The target is an ATP synthase F1 complex delta/epsilon subunit N-terminal domain-containing protein from Katanobacteria.

Target sequence: MSTQKITEESNQKIHIYVGSPEKILFEGEAIGLTTFNSKGEFSIIPQHINFRTLIQDKIAVHVSNDDIKEFTISKGVLSFSNNKLEAYII

Starting minibinder sequence: SGEESAEAKANRRRAMKRLRAMLKELTAIIKKFNKLRAAGDDAGMRQVYSDEILSDPEEVKKYSVEEIIDFMDALDEQVKELEAEIAAQ

Computed backbone of the complex, before any changes:
Amino acid sequence: MSTQKITEESNQKIHIYVGSPEKILFEGEAIGLTTFNSKGEFSIIPQHINFRTLIQDKIAVHVSNDDIKEFTISKGVLSFSNNKLEAYII
Amino acid sequence: SGEESAEAKANRRRAMKRLRAMLKELTAIIKKFNKLRAAGDDAGMRQVYSDEILSDPEEVKKYSVEEIIDFMDALDEQVKELEAEIAAQ
């Protein structure tokens, strides 16, 4: 039994919304999100405190350990609050 | 044709409104930070960063004030660029 399987079954998920003025790129529950800011790559997982930043390059939504949705982006704004993540790109 | 559906118009309106609101929040945080920076208030700068920006409380111990300033300056520049881009639409 792997520790990854136990982690996935911990009910530790966040609600992620990634959108643009043109369309919604992702909306749903996930175990985390990885993206980039000017200091490099970072990840947001459940139990994260409030976090606000600008993002760039790529967004990777970790729906599960085996299901990752990736989006190439230019620039965006990310906010995490109350276990909800909102990201908007242009 | 070029006609946008009601759902597409609603999505654009919602997205633009939220985007502007998020940028306004970041601008307010940057303004507060820069006021403390001008006062030489290192503890205040750390507090604003910890309260509004930092994703992990343990990470605050890993960053120097200089690193925090660099991050906030980059953020400020990018917010202004994005605001200008939105205003041009």
């Amino acid at each position: 039994m792997s520790t990854q399987k136990i982690t996935e079954e911990s009910n530790q998920k966040i609600h992620i919304y990634v959108g643009s003025p043109e369309k919604i790129l992702f909306e749903g529950e996930a175990i985390g999100l990885t993206t980039f800011n000017s200091k490099g790559e970072f990840s947001i997982i459940p139990q994260h405190i409030n976090f606000r930043t600008l993002i760039q390059d790529k967004i990777a939504v970790h729906v599960s350990n085996d299901d990752i949705k990736e989006f190439t982006i230019s620039k965006g704004v990310l906010s995490f609050s109350n276990n909800k993540l909102e990201a908007y790109i242009i | 044709s070029g006609e946008e559906s009601a759902e597409a118009k609603a999505n654009r309106r919602r997205a633009m409104k939220r985007l502007r609101a998020m940028l306004k929040e970041l601008t307010a945080i940057i303004k507060k930070f820069n006021k403390l920076r001008a006062a030489g208030d290192d503890a205040g700068m750390r507090q604003v960063y910890s309260d509004e920006i930092l994703s992990d409380p343990e990470e605050v111990k890993k960053y120097s004030v200089e690193e925090i300033i660099d991050f906030m300056d980059a953020l400020d520049e990018q917010v202004k660029e994005l605001e200008a881009e939105i205003a041009a639409q």

All structures and effects on binding described here come from computation, not from experiment.

The first design makes the replacement F71->N in the binder's fourth helix, and computed binding is essentially unchanged. The phenylalanine rests against target K39, and asparagine keeps that contact while adding a hydrogen bond. Elsewhere, binder S55 loses its packing against target H48. The aromatic ring seems dispensable, but with no gain, the starting sequence remains the running best.

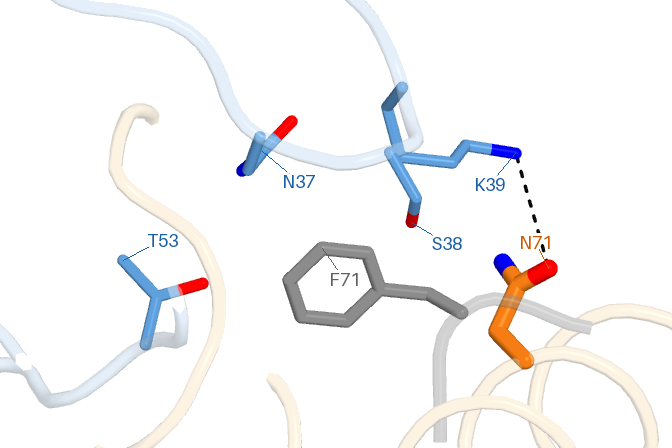
F71->N near target K39 and T53, with the old side chain in gray, the new one in orange and target residues in blue. The close-ups each come from a single predicted structure, whose polar contacts are dashed; the text goes by what most predictions agree on, which may be fewer bonds.

A15->L, in the first helix, is predicted to weaken binding. Alanine sits against target P21 and Y88, and leucine also reaches G19 and S20. However, binder M16 loses target P21, and binder P57 loses target I49. The larger side chain probably props the binder away from a surface that alanine fits closely, so alanine stays.

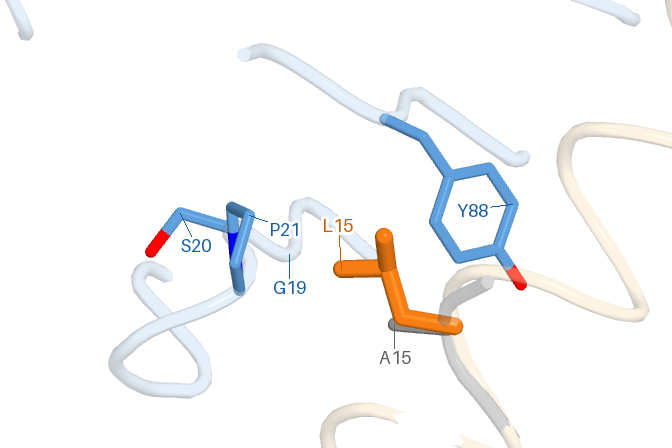
A15->L beside target G19, S20, P21 and Y88.

With L82->F in the fourth helix, the modelled interface improves. Leucine meets only target I90, whereas phenylalanine also covers L54, K75 and G76. Glycine has no side chain, so G76 plausibly leaves room for a broad ring to settle against the strand. Although binder S55 loses its packing with target H48, this design becomes the running best.

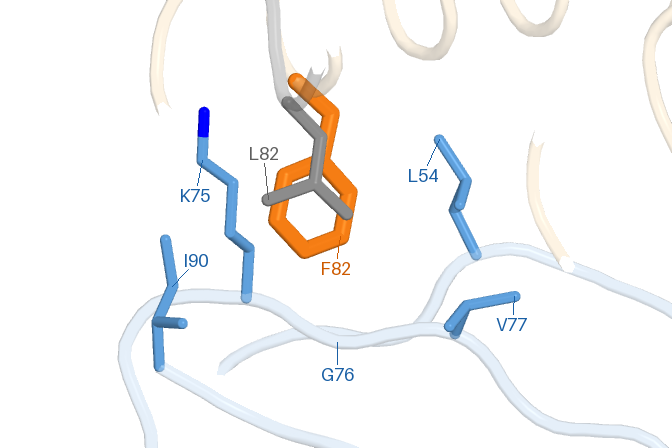
L82->F among target L54, K75, G76, V77 and I90.

L75->Y, in the same helix, is predicted to be tolerated, without benefit. Leucine makes a nonpolar contact with target L54. Tyrosine exchanges it for hydrogen bonds to target T53 and the backbone of L54. Polar groups must give up water to form such bonds, which may explain the even trade. The running best keeps leucine.

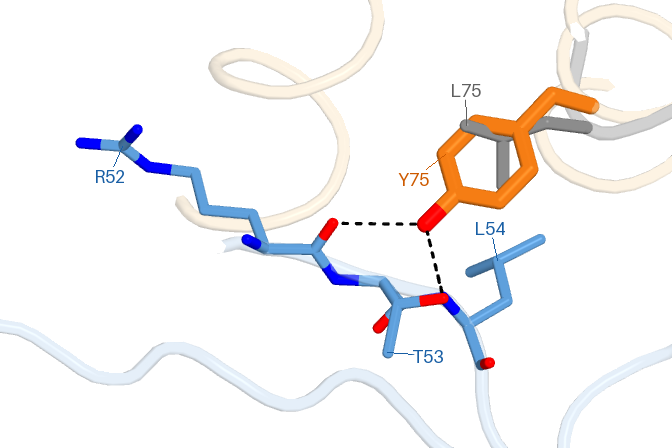
L75->Y next to target R52, T53 and L54.

Computed binding holds steady when the binder loop residue S55 is replaced, S55->G. Serine lies against target F51 and hydrogen-bonds to H48 through its backbone, while glycine only grazes the stretch from H48 to F51. These loop contacts appear to contribute little, and the replacement is not kept.

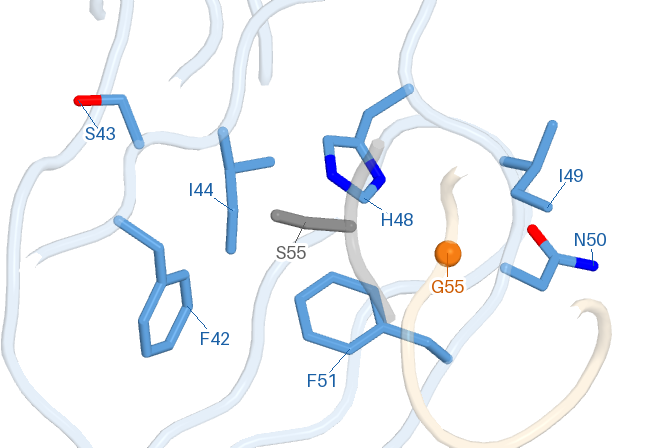
S55->G near target H48, I49, N50 and F51.

Back in the first helix, N11->E is expected to hurt. Asparagine hydrogen-bonds to the backbone of target S20 and P21. Glutamate bonds to target Y17 instead, and binder A15 comes away from target P21. An amide can donate hydrogen bonds to backbone carbonyls and a carboxylate cannot, so glutamate probably fails to hold this end of the helix in place. It is discarded.

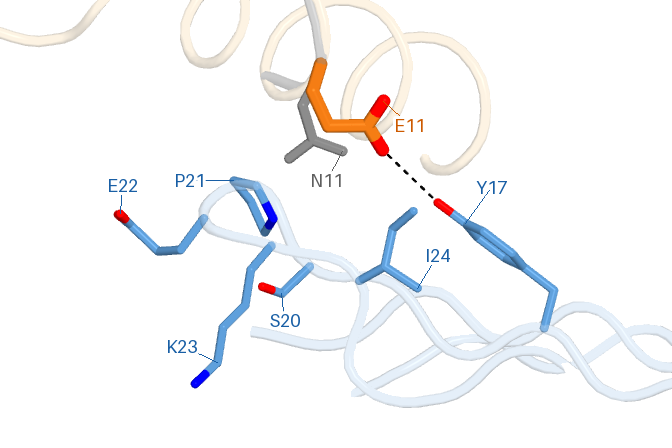
N11->E with target Y17 and the segment from S20 to I24.

N11->S, at the same position, sends computed binding sharply down. Serine forms no lasting contact with the target, and binder A15 again loses target P21. A hydroxyl can donate a hydrogen bond, but this one is probably too close to the helix to reach. Together, the two replacements suggest that both the length and the amide of asparagine matter, and N11 is retained.

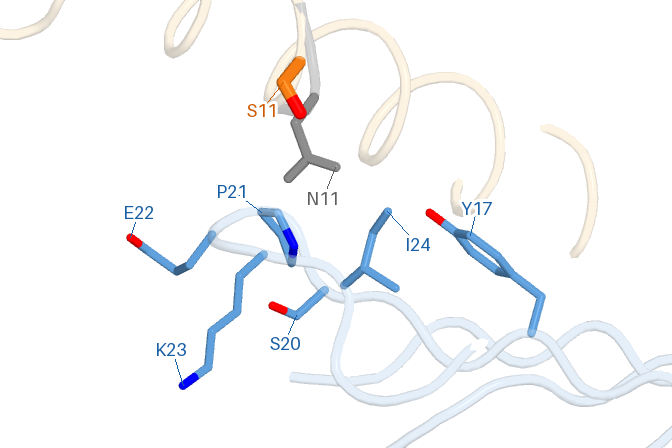
N11->S with target Y17, S20, P21 and I24.

The replacement L23->F, farther along the first helix, is predicted to be severely damaging. Leucine only brushes target L54 and V77, and phenylalanine makes no persistent contact. Binder N11 also loses its hydrogen bond to the backbone of target P21, and binder A15 no longer meets that proline. The local contacts cannot explain so large an effect, but the distant losses suggest that the ring disturbs how the helix sits. Leucine stays.

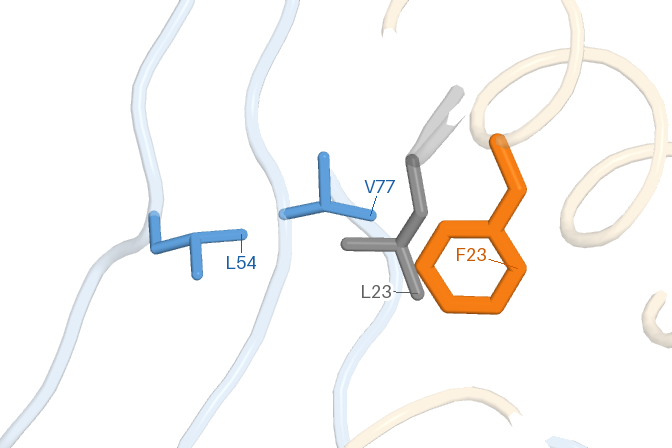
L23->F near target L54 and V77.

F71->K makes no appreciable difference to the modelled interface. Lysine gives up the phenylalanine's contact with target K39 and finds no stable partner. Binder R12 and Q78 gain hydrogen bonds to target P21 and S38, respectively, while binder L26 and V79 lose target L54. Since aromatic, neutral polar and charged residues fare alike, position 71 seems unimportant at this stage. The running best is unchanged.

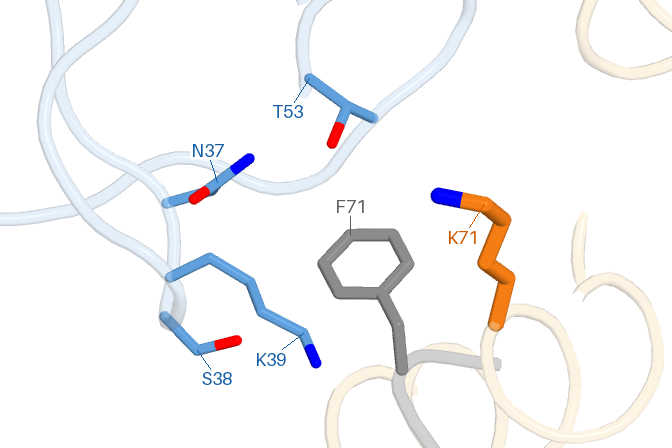
F71->K near target N37, S38, K39 and T53.

L19->M, in the first helix, is predicted to strengthen binding. In the running best, leucine touches target Y88 alone, whereas methionine extends to P21 and I90 too. Its unbranched, flexible side chain probably follows this nonpolar surface better than leucine can. M19 is carried forward with F82 in the new running best.

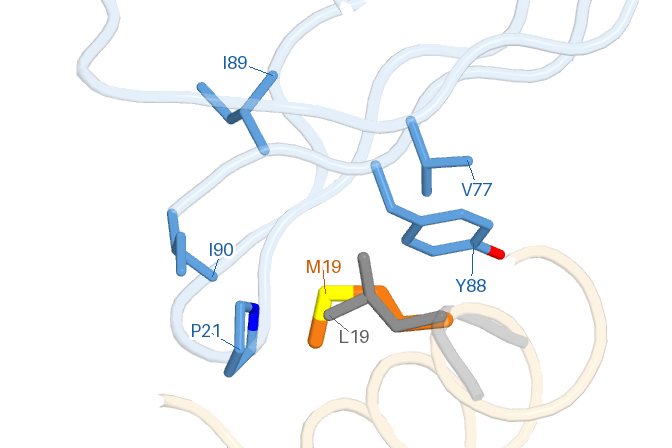
L19->M among target P21, V77, Y88, I89 and I90.

In the second helix, E52->M leaves computed binding about where it was. The binder's glutamate has a salt bridge and a backbone hydrogen bond with target R52. Methionine loses the bridge but still bonds to that arginine through its backbone, and binder S55 slips off target F51. The charge pair seems to add little, perhaps because water competes for it. The replacement is not adopted.

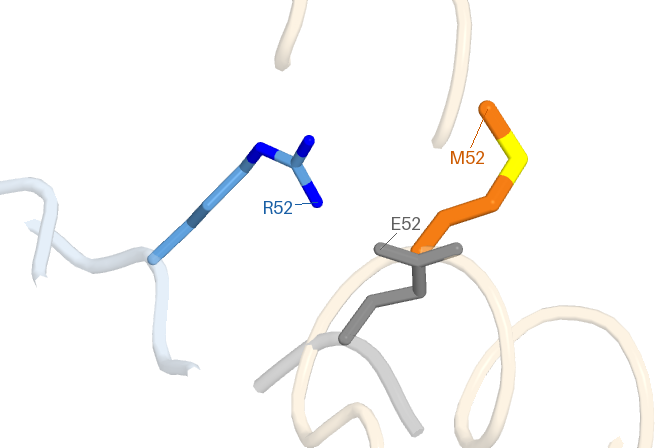
E52->M beside target R52.

P57->G, in the third helix, is expected neither to help nor to hurt. Proline leans on target I49, and glycine has no regular contact with the target. As with binder S55, a contact in this region can apparently be given up at little cost. The running best keeps proline.

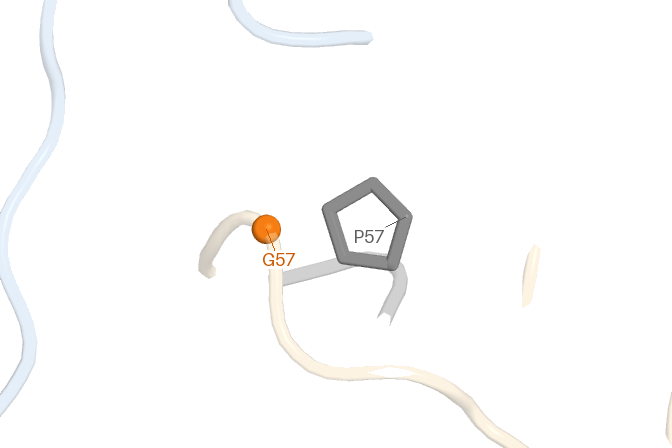
P57->G, with the old binder overlaid on the new pose and no target residue close enough to be drawn.

The modelled interface deteriorates with I86->F, near the end of the fourth helix. Isoleucine rests against target I90, but phenylalanine does not maintain any target contact. The rigid ring may be unable to take the place of the compact, branched chain, so a larger nonpolar residue ends up covering less of the target. Isoleucine is retained.

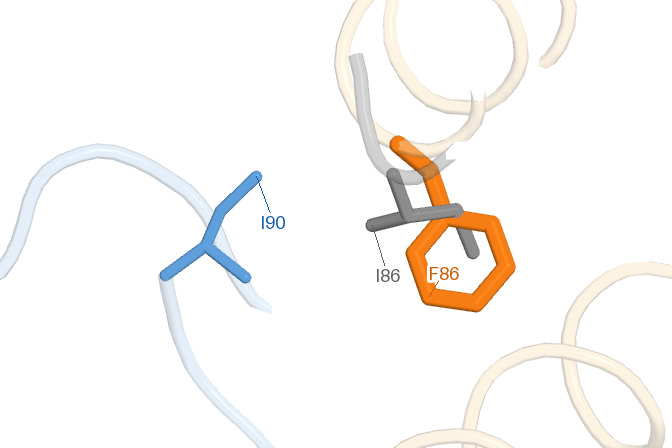
I86->F near target I90.

M22->F, in the first helix, is predicted to be advantageous. Methionine touches target V77, L78, S79, E86 and Y88, while phenylalanine keeps to V77, S79 and Y88. The binder also shifts on the target. Its N11 leaves target S20 and P21 to lie against I24 and bond to that residue's backbone, and its R12 moves from target P21 to E22. The gain could come from the ring's fit beside valine and tyrosine, from the new pose, or from both. This design, with M19 and F82, becomes the running best.

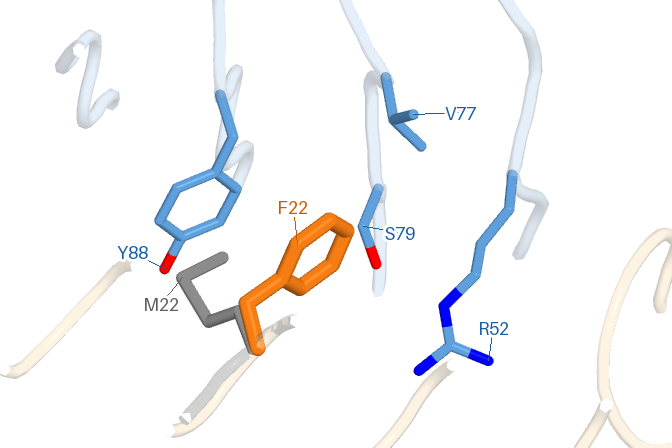
M22->F with target R52, V77, S79 and Y88, the old binder overlaid on the new pose.

Computed binding hardly moves with E85->Q in the fourth helix. Glutamate touches target I90 and lies near the like charge of target E22. Glutamine preserves the contact and removes the charge, which looks favorable on paper. The repulsion may be too well screened by water to matter, and the replacement is not kept.

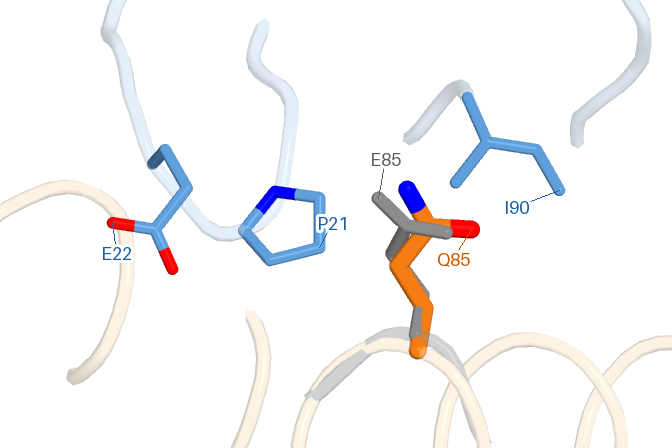
E85->Q near target P21, E22 and I90.

F82->Y is predicted to be tolerated but brings no advantage. In the shifted pose, phenylalanine lies across target G76, V77, Y88, I89 and I90. Tyrosine keeps all but G76 and hydrogen-bonds to the backbone of V77 and Y88, while binder F22 loses target S79. The new bonds may only repay the cost of burying a hydroxyl. The shared ring appears to be what counts, and phenylalanine stays.

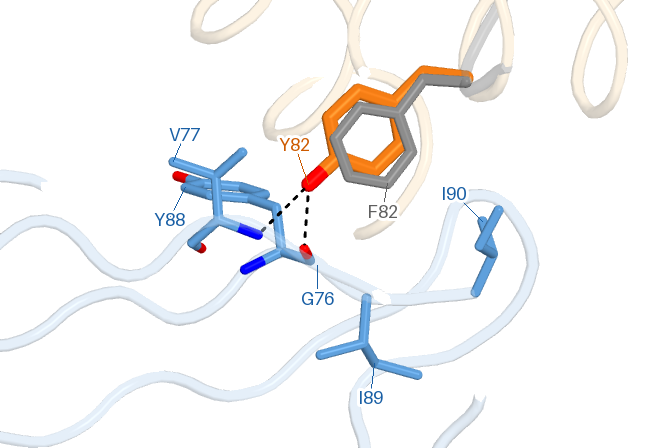
F82->Y among target G76, V77, Y88, I89 and I90.

E25->V, in the first helix, has a neutral effect on computed binding. The glutamate's salt bridge with target R52 gives way to a glancing contact from valine. Meanwhile, binder R18 gains contact with target Y88, and binder L26 with target V77. Either these gains compensate or the bridge is worth little. The running best remains as it is.

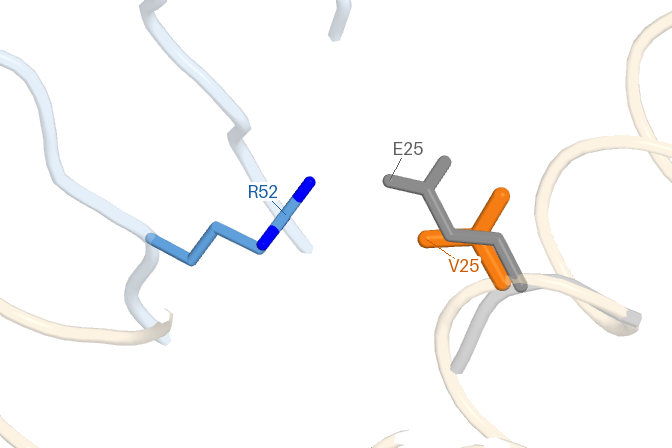
E25->V beside target R52.

R18->I, in the same helix, is predicted to weaken binding greatly. Arginine lies along target Y17 and forms salt bridges with target E27 and E86, whereas isoleucine offers only a contact with target Y88. The binder shifts again, its N11 returning from target I24 to S20 and P21, and its R12 from target E22 to P21. The long, positive side chain probably secures the improved pose by tying the acidic residues to the helix. Arginine is retained.

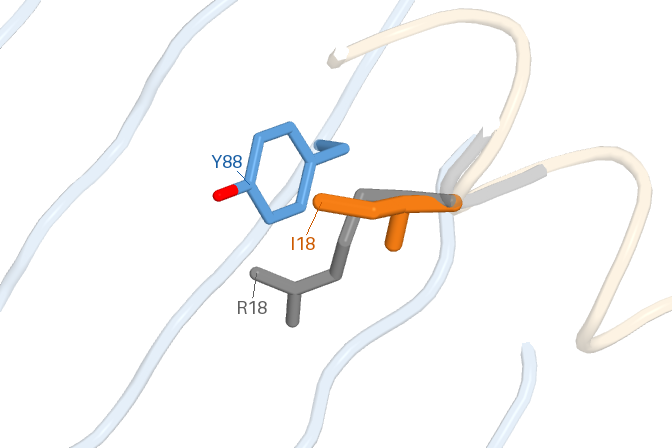
R18->I near target Y88, with the old binder overlaid on the new pose.

The best design overall carries L82->F, L19->M and M22->F. Its computed binding is far better than that of the starting design, and its interface is predicted with confidence.

Final sequence: SGEESAEAKANRRRAMKRMRAFLKELTAIIKKFNKLRAAGDDAGMRQVYSDEILSDPEEVKKYSVEEIIDFMDALDEQVKEFEAEIAAQ

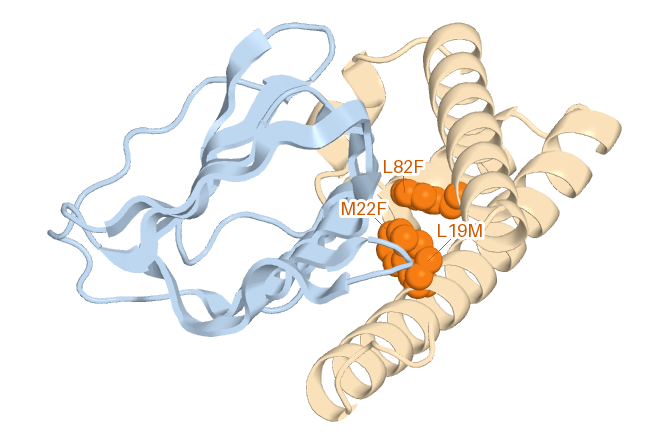
The final complex, with the target in pale blue, the binder in pale orange and the side chains that differ from the start as orange spheres.

For this target, the predictions favor well-fitted nonpolar side chains on the binder's first and fourth helices, covering the strand surface around target V77, Y88 and I90 and the nearby loop residue P21. On the binder, that means a flexible methionine at 19, phenylalanine at 22, and an aromatic ring at 82, where phenylalanine and tyrosine do about equally well. They also favor keeping binder N11, whose amide reaches the target backbone, and binder R18, which pairs with target E27 and E86.

The modelled results argue against shortening or charging the side chain at binder position 11, and against trading R18 for a nonpolar residue. Extra bulk is also best avoided at 15, 23 and 86, where alanine, leucine and isoleucine outperform the larger residues tried. Binder positions 25, 52, 55, 57, 71, 75 and 85 tolerate the replacements tested, though 71 and 75 were varied only before the pose shifted. At those positions, adding a hydrogen bond, removing a like charge or giving up a salt bridge to target R52 makes little predicted difference.